User: The target is the divalent cation tolerance protein from Pseudonocardiaceae.

Target sequence: MRAVSRWCFVQRRTLSLMVDHLSVTTTTPDRNSAAQLAASAVRAKLAATAQVHGPVANFFWHLGEEGQGEEWLAVFKTTSERYPELEAHLIAEHPWENPEVTAVTLAAGSAGYLAWIERATTPNAS

Starting binder: MIIKVDKNDIIKISKEDEKIIELLKLSPFIQKIEYEGEEVVIKLDKYKELTLEALKKEFGVEIIR

Modelled complex:
Amino acid sequence: MRAVSRWCFVQRRTLSLMVDHLSVTTTTPDRNSAAQLAASAVRAKLAATAQVHGPVANFFWHLGEEGQGEEWLAVFKTTSERYPELEAHLIAEHPWENPEVTAVTLAAGSAGYLAWIERATTPNAS
Amino acid sequence: MIIKVDKNDIIKISKEDEKIIELLKLSPFIQKIEYEGEEVVIKLDKYKELTLEALKKEFGVEIIR
Repeated sequence: MRAVSRWCFVQRRTLSLMVDHLSVTTTTPDRNSAAQLAASAVRAKLAATAQVHGPVANFFWHLGEEGQGEEWLAVFKTTSERYPELEAHLIAEHPWENPEVTAVTLAAGSAGYLAWIERATTPNAS
Repeated sequence: MIIKVDKNDIIKISKEDEKIIELLKLSPFIQKIEYEGEEVVIKLDKYKELTLEALKKEFGVEIIR
């Protein structure tokens, strides 16, 4: 019974094509920079949606000194297939040289929403 | 070492100061780092005062404007 359950789980994943959906975060020094990254990524179909939060307080170590400040987050929804290009886009357009660009896998989501992410990040066929 | 901060919050460091440059390159809080000949040009931003203080304390540099 365990072997059959484990086999069925693996087969289901293989049948559904392994496209992961990601939540991607970058931080910026000001709201306009976050909004510009959000708009350009969505316009390029590198993300289905992008939300700007802020200000948030950040507490950190910088060159051995303890610091803090206000920053803004841009949070993107995309797919594992589009992520490398999204990452490169965000880094190239970012106001910082080595910005935070990190991703987490969406372990679950409603089927319609996940399908929308895939559709919205598919480059136009024309 | 003396580091001058210009009116546009730009500092220049010799590319031979490798330890300082590598630490700055890894920081997520530096606006821009570009190599121009024998110098590295660094644009500071909202965290400029923290960066300058760290350079003074950790590397013994003198900051002038």

Expert: All structures and effects of sequence changes here are inferred from a prediction model, not measured.

User: The first step changes binder lysine 25 to arginine, leucine 26 to asparagine and tyrosine 47 to arginine. Lys25 grazes target Asn98, Leu26's backbone hydrogen-bonds to it, and Tyr47 lies against target Phe60, Gly69, Glu71 and Trp96, hydrogen-bonding to Glu71. Is this predicted to improve on the starting design?

Expert: No, it is a step backward. No reliable pose emerges, and the blame cannot be assigned to one replacement.

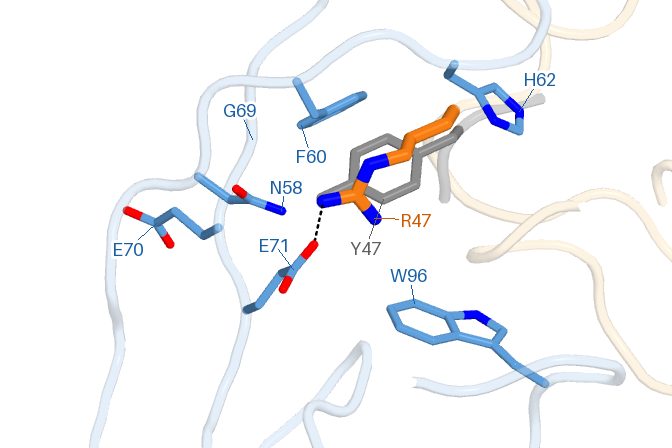
Tyrosine 47 to arginine near target Phe60, Glu71 and Trp96, with the old side chain gray, the new one orange and target residues blue. Here and below, any dashes link polar atoms that lie close in one sampled model; only those that persist from model to model count as bonds in the text.

User: Is aspartate 45 to phenylalanine likely to hurt the interaction? Asp45 hydrogen-bonds to target Trp96.

Expert: No, it probably stays the same. The ring only brushes target Pro29, so the lost bond seems dispensable.

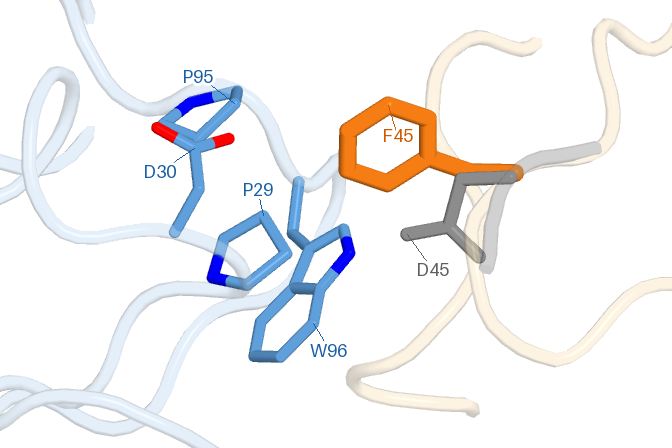
Aspartate 45 to phenylalanine near target Pro29 and Trp96.

User: Does tyrosine 47 to histidine, in that patch around target Phe60 and Trp96, reduce predicted affinity?

Expert: Yes, it reduces it. The model finds no convincing pose, leaving the cause unclear.

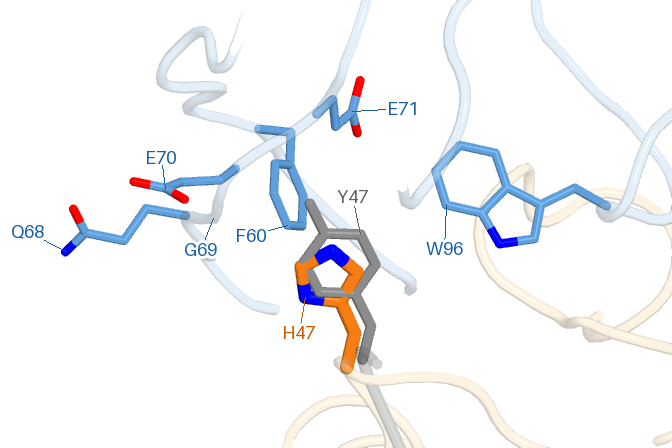
Tyrosine 47 to histidine near target Phe60, Glu71 and Trp96.

User: Lys25, in the binder's first helix, just reaches target Asn98. Is lysine 25 to aspartate a predicted improvement?

Expert: No, it fares worse. Its placement is uncertain, but a negative charge may be unwelcome near the target's acidic Glu97 and Glu100.

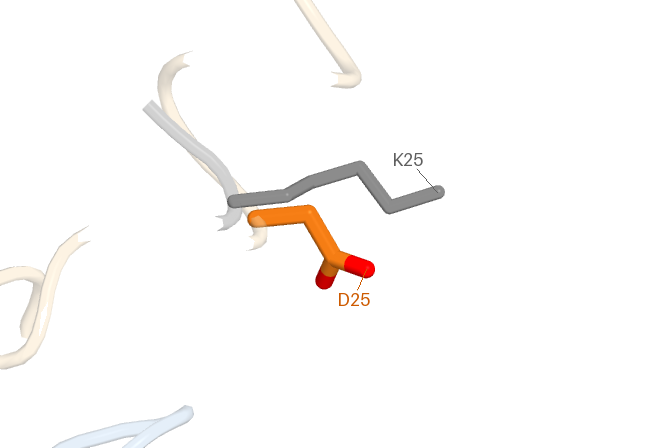
Lysine 25 to aspartate, with no target residue close enough to draw.

User: Binder Lys46 rests on target Pro29 and hydrogen-bonds to the backbones of Pro29 and Glu70. Is lysine 46 to arginine likely to hurt?

Expert: Yes, it likely does. There is no dependable pose, but since the charge is kept, the shape of lysine's compact tip may matter.

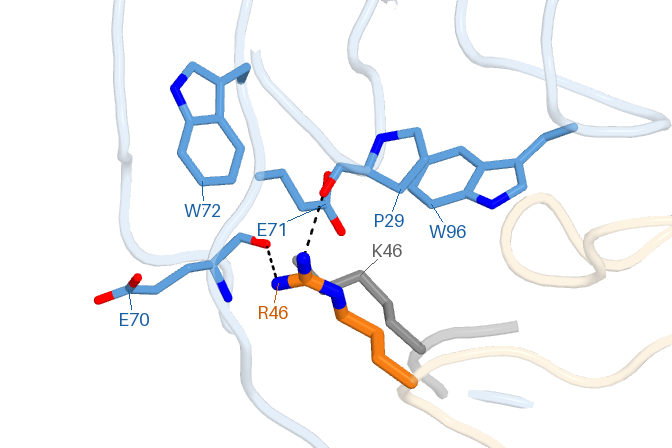
Lysine 46 to arginine near target Pro29, Glu70 and Trp72.

User: Leu50, in the binder's second helix, sits against target Phe60, His62 and Gly67. Does leucine 50 to glutamine lower predicted affinity?

Expert: No, it leaves it about as is. Glutamine hydrogen-bonds to the backbone of target Gln68, perhaps offsetting lost packing. Binder Leu55 and Glu58 gain contacts, while Phe29 leaves target Trp96 and Lys57 loses its salt bridge to target Glu65.

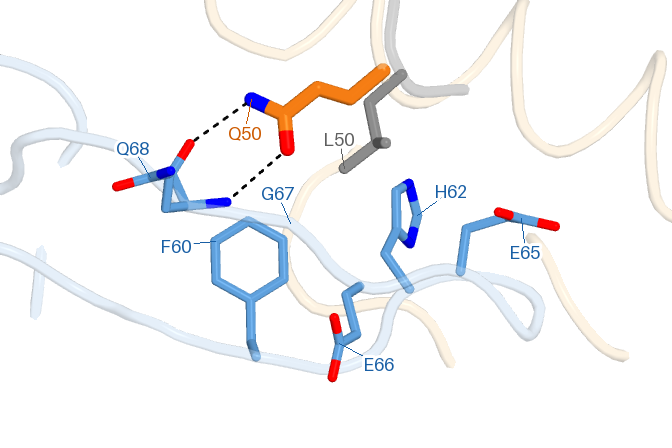
Leucine 50 to glutamine near target Phe60, His62 and Gln68.

User: Next come phenylalanine 29 to lysine, isoleucine 30 to lysine and lysine 46 to arginine together. Phe29 nestles against target Phe60, His62 and Trp96, Ile30 pairs backbones with target Glu97, and Lys46 holds target Pro29 and Glu70. Is this predicted to beat the current lead?

Expert: No, it falls behind, with no trustworthy pose. Arg46 is unfavorable alone, so the two new lysines cannot be judged.

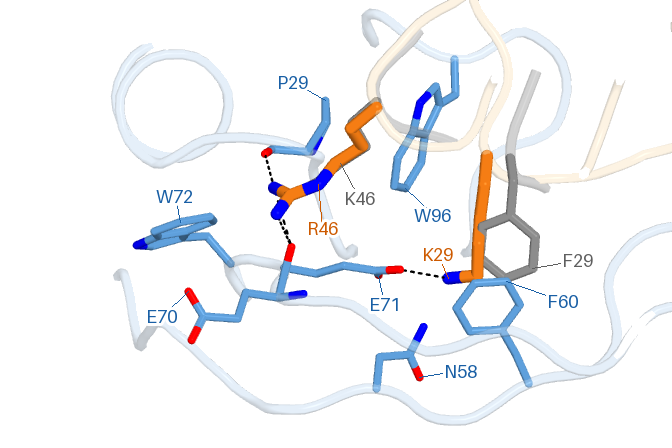
Phenylalanine 29 to lysine and lysine 46 to arginine near target Pro29, Phe60 and Trp96.

User: Is tyrosine 47 to valine likely to hurt, given the ring's contacts with target Phe60, Glu71 and Trp96?

Expert: No, the interaction probably stays the same, though the pose is doubtful. Since valine fares better than histidine, hydrophobic character may count for more than a ring.

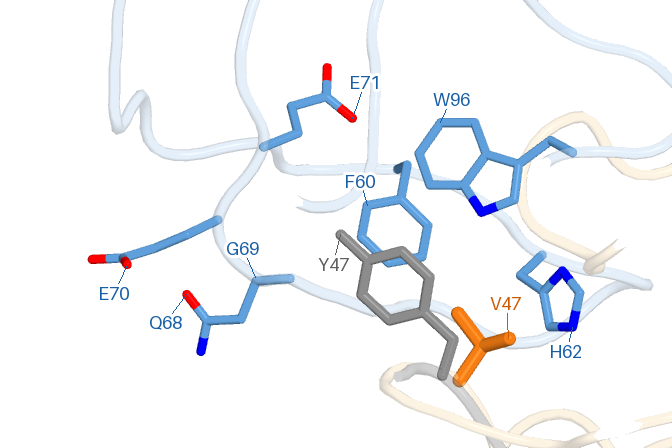
Tyrosine 47 to valine near target Phe60, Glu71 and Trp96.

User: Binder Thr51 hydrogen-bonds to target His62. Does threonine 51 to asparagine reduce predicted affinity?

Expert: No, it is about unchanged. Without a reliable pose, whether asparagine keeps the bond is unknown.

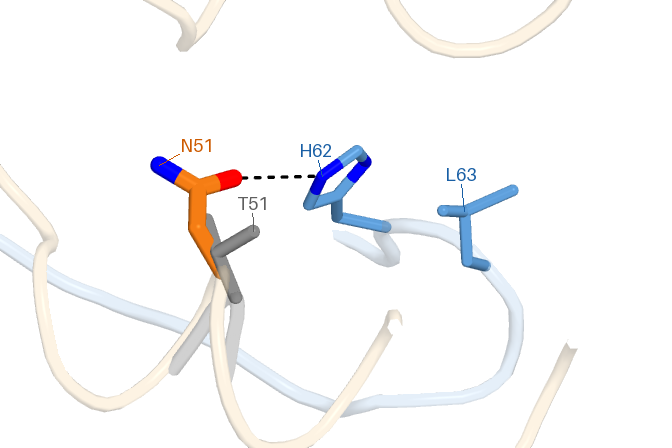
Threonine 51 to asparagine near target His62 and Leu63.

User: Leu23, in the binder's first helix, only skims target Leu63. Is leucine 23 to tryptophan a predicted improvement?

Expert: Yes, an improvement, and it becomes the current lead. The broad ring settles against Leu63, probably burying hydrophobic surface that leucine misses. Binder Ser27 also meets Leu63 and Lys32 gains hydrogen bonds to the backbones of target Ile91 and Pro95, though Leu50 leaves target His62.

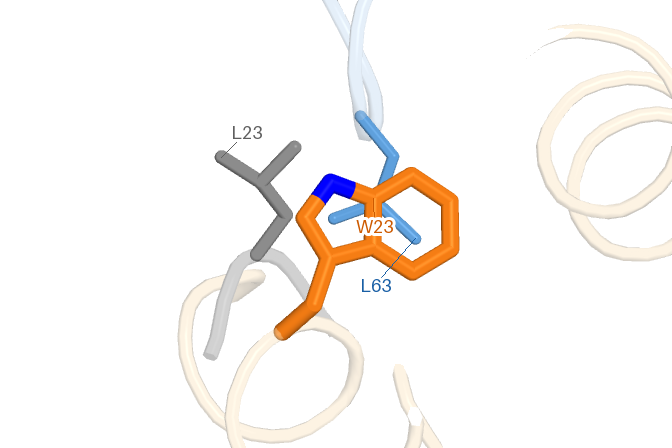
Leucine 23 to tryptophan beside target Leu63.

User: Binder Ser27 hydrogen-bonds to target His62 and touches Leu63. Is serine 27 to arginine likely to hurt?

Expert: Yes, it likely hurts. Arginine only grazes target His62, Leu63 and Asn98, and binder Phe29, Ile30 and Thr51 all lose contacts with His62. The spot seems too tight for a long side chain.

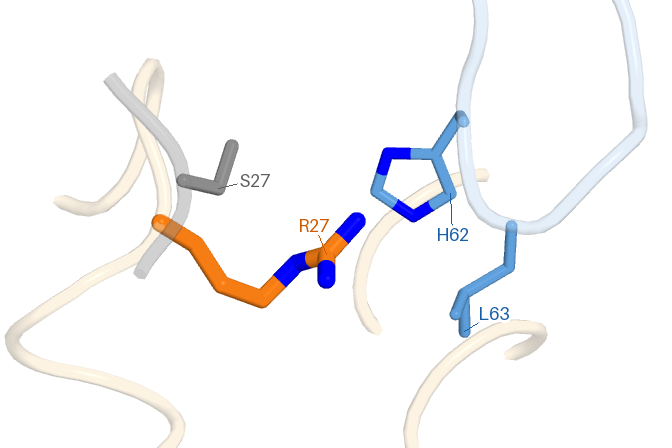
Serine 27 to arginine near target His62 and Leu63.

User: Trp23 now leans on target Leu63. Does tryptophan 23 to isoleucine reduce predicted affinity?

Expert: Yes, it reduces it. No firm pose results, but isoleucine, like leucine, may be too short to cover Leu63.

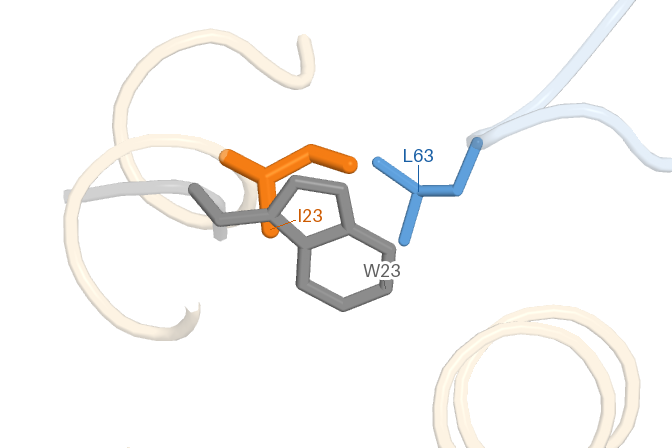
Tryptophan 23 to isoleucine beside target Leu63.

User: Binder Lys32 hydrogen-bonds to the backbone of target Ile91 and pairs backbones with Pro95. Is lysine 32 to phenylalanine predicted to be better?

Expert: No, it is far worse, with no credible pose. Ile91 lies near the end of a target helix, where free carbonyls probably welcome lysine's positive tip. Phenylalanine offers them no hydrogen bond.

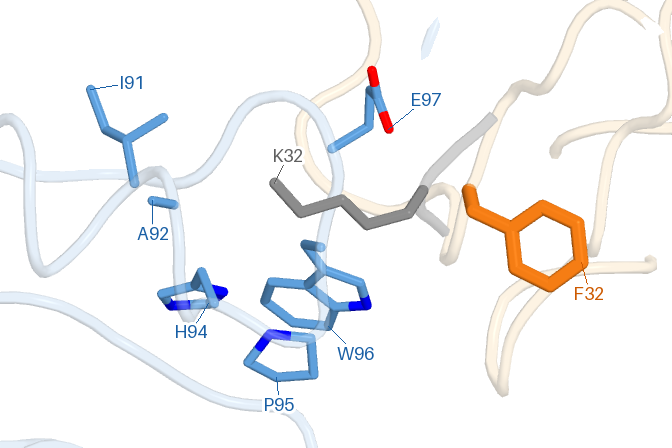
Lysine 32 to phenylalanine near target Ile91, His94 and Pro95.

User: Ala54, in the binder's second helix, touches target Leu63. Is alanine 54 to serine likely to hurt?

Expert: Yes, it likely does. Serine keeps that contact and adds a hydrogen bond to Leu63's backbone, but binder Lys32 loses its bonds to target Ile91 and Pro95. The local gain may shift the binder at the expense of a more valuable anchor.

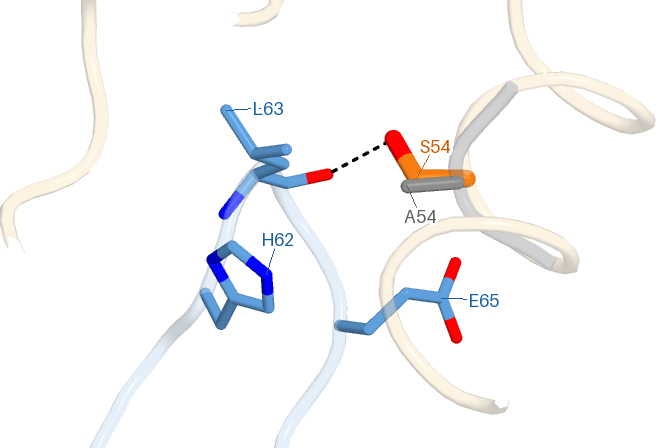
Alanine 54 to serine near target His62, Leu63 and Glu65.

User: Gln31, in a binder loop, lightly brushes target Pro95, Trp96 and Glu97. Does glutamine 31 to alanine reduce predicted affinity?

Expert: No, it raises it greatly, and Ala31 joins Trp23 in the current lead. Alanine brushes the same residues, while binder Leu50 gains target Glu65 and Ile30 leaves target His62. These contacts hardly explain the gain, but a small side chain may let the loop settle more easily.

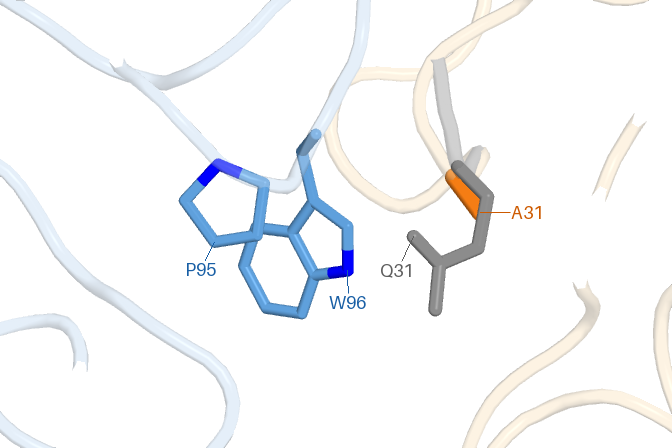
Glutamine 31 to alanine near target Pro95 and Trp96.

User: The next step combines leucine 26 to serine, glutamate 53 to asparagine and alanine 54 to glycine. Leu26 grazes target Asn98, Glu53 lies against target Glu65, and Ala54 touches target Leu63. Is this a predicted improvement?

Expert: Yes, and all three are carried forward. Asn53 hydrogen-bonds to Glu65, plausibly relieving repulsion between two acids. Ser26 and Gly54 make only light contact, while binder Leu50 regains target His62 and Thr51 reaches Leu63. No replacement can be credited alone.

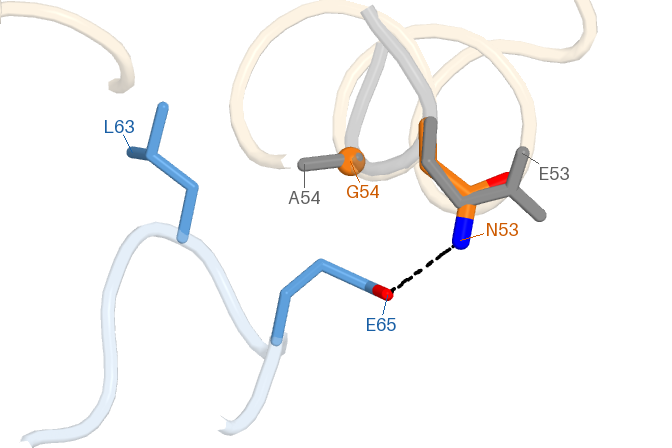
Alanine 54 to glycine and glutamate 53 to asparagine near target Leu63 and Glu65.

User: Is alanine 31 to lysine likely to hurt? Ala31 skims target Pro95, Trp96 and Glu97.

Expert: Yes, it likely hurts. Lysine skims the same residues without forming a salt bridge, and binder Lys32 and Ile33 stop packing against Glu97, despite new contacts from Ser26 and Ile30. As with glutamine, length seems to hinder this loop.

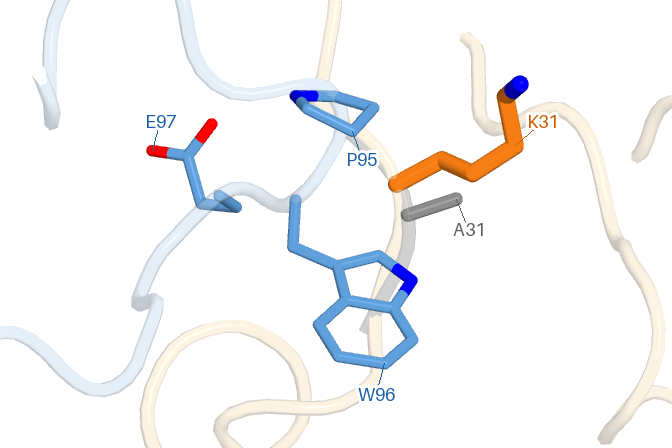
Alanine 31 to lysine near target Pro95, Trp96 and Glu97.

User: Lys46 still bonds to the backbones of target Pro29 and Glu70. Does lysine 46 to histidine reduce predicted affinity?

Expert: Yes, it does. Histidine rests on Pro29 but hydrogen-bonds only to Glu70, and binder Asn53 loses its bond to target Glu65. Given arginine's result too, lysine's reach and tip seem best suited to bridging both backbones.

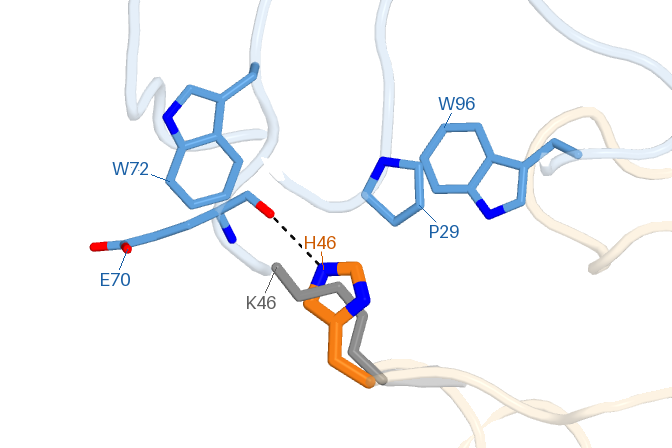
Lysine 46 to histidine near target Pro29, Glu70 and Trp72.

User: Binder Pro28 lightly touches target Trp96, Asn98, Pro99 and Glu100. Is proline 28 to leucine predicted to beat the current lead?

Expert: No, it is a large step backward. Leucine touches the same residues just as lightly, but hydrogen bonds from binder Lys25 to target Asn98 and from binder Asn53 to target Glu65 disappear. Proline's rigidity probably shapes the loop after the first helix.

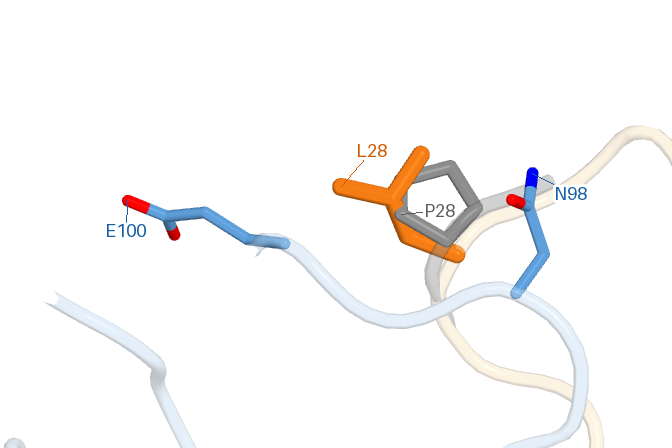
Proline 28 to leucine near target Asn98 and Glu100.

User: Which design is best overall?

Expert: The one carrying Trp23, Ser26, Ala31, Asn53 and Gly54. It is predicted to be far better than the start, with a confidently modelled interface.

Final binder: MIIKVDKNDIIKISKEDEKIIEWLKSSPFIAKIEYEGEEVVIKLDKYKELTLNGLKKEFGVEIIR

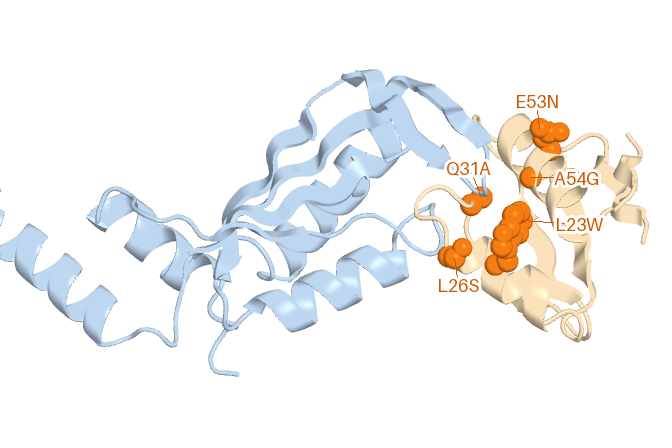
The final complex, with the target pale blue, the binder pale orange and side chains that differ from the start as orange spheres.

User: What does this target want from a binder?

Expert: The predictions favor a large hydrophobic side chain at binder position 23, covering target Leu63, and lysines at 32 and 46, bonding to the target backbone around Ile91 and at Pro29 and Glu70. They also favor a compact loop, with Ser27 against target His62, rigid Pro28 and small Ala31, beside the backbone bonds from Ile30 and Ile33 to target Glu97.

Binder Phe29, Tyr47 and Leu50 cover the patch around target Phe60, although Gln50 is tolerated and, less certainly, so is Val47. Positions 45 and 51 also appear forgiving. Neutral Asn53 seems to suit target Glu65, but is supported only together with Ser26 and Gly54.

The predictions argue against aspartate at 25, long side chains at 27 or 31, histidine at 47, serine at 54, and replacing Pro28, Lys32 or Lys46.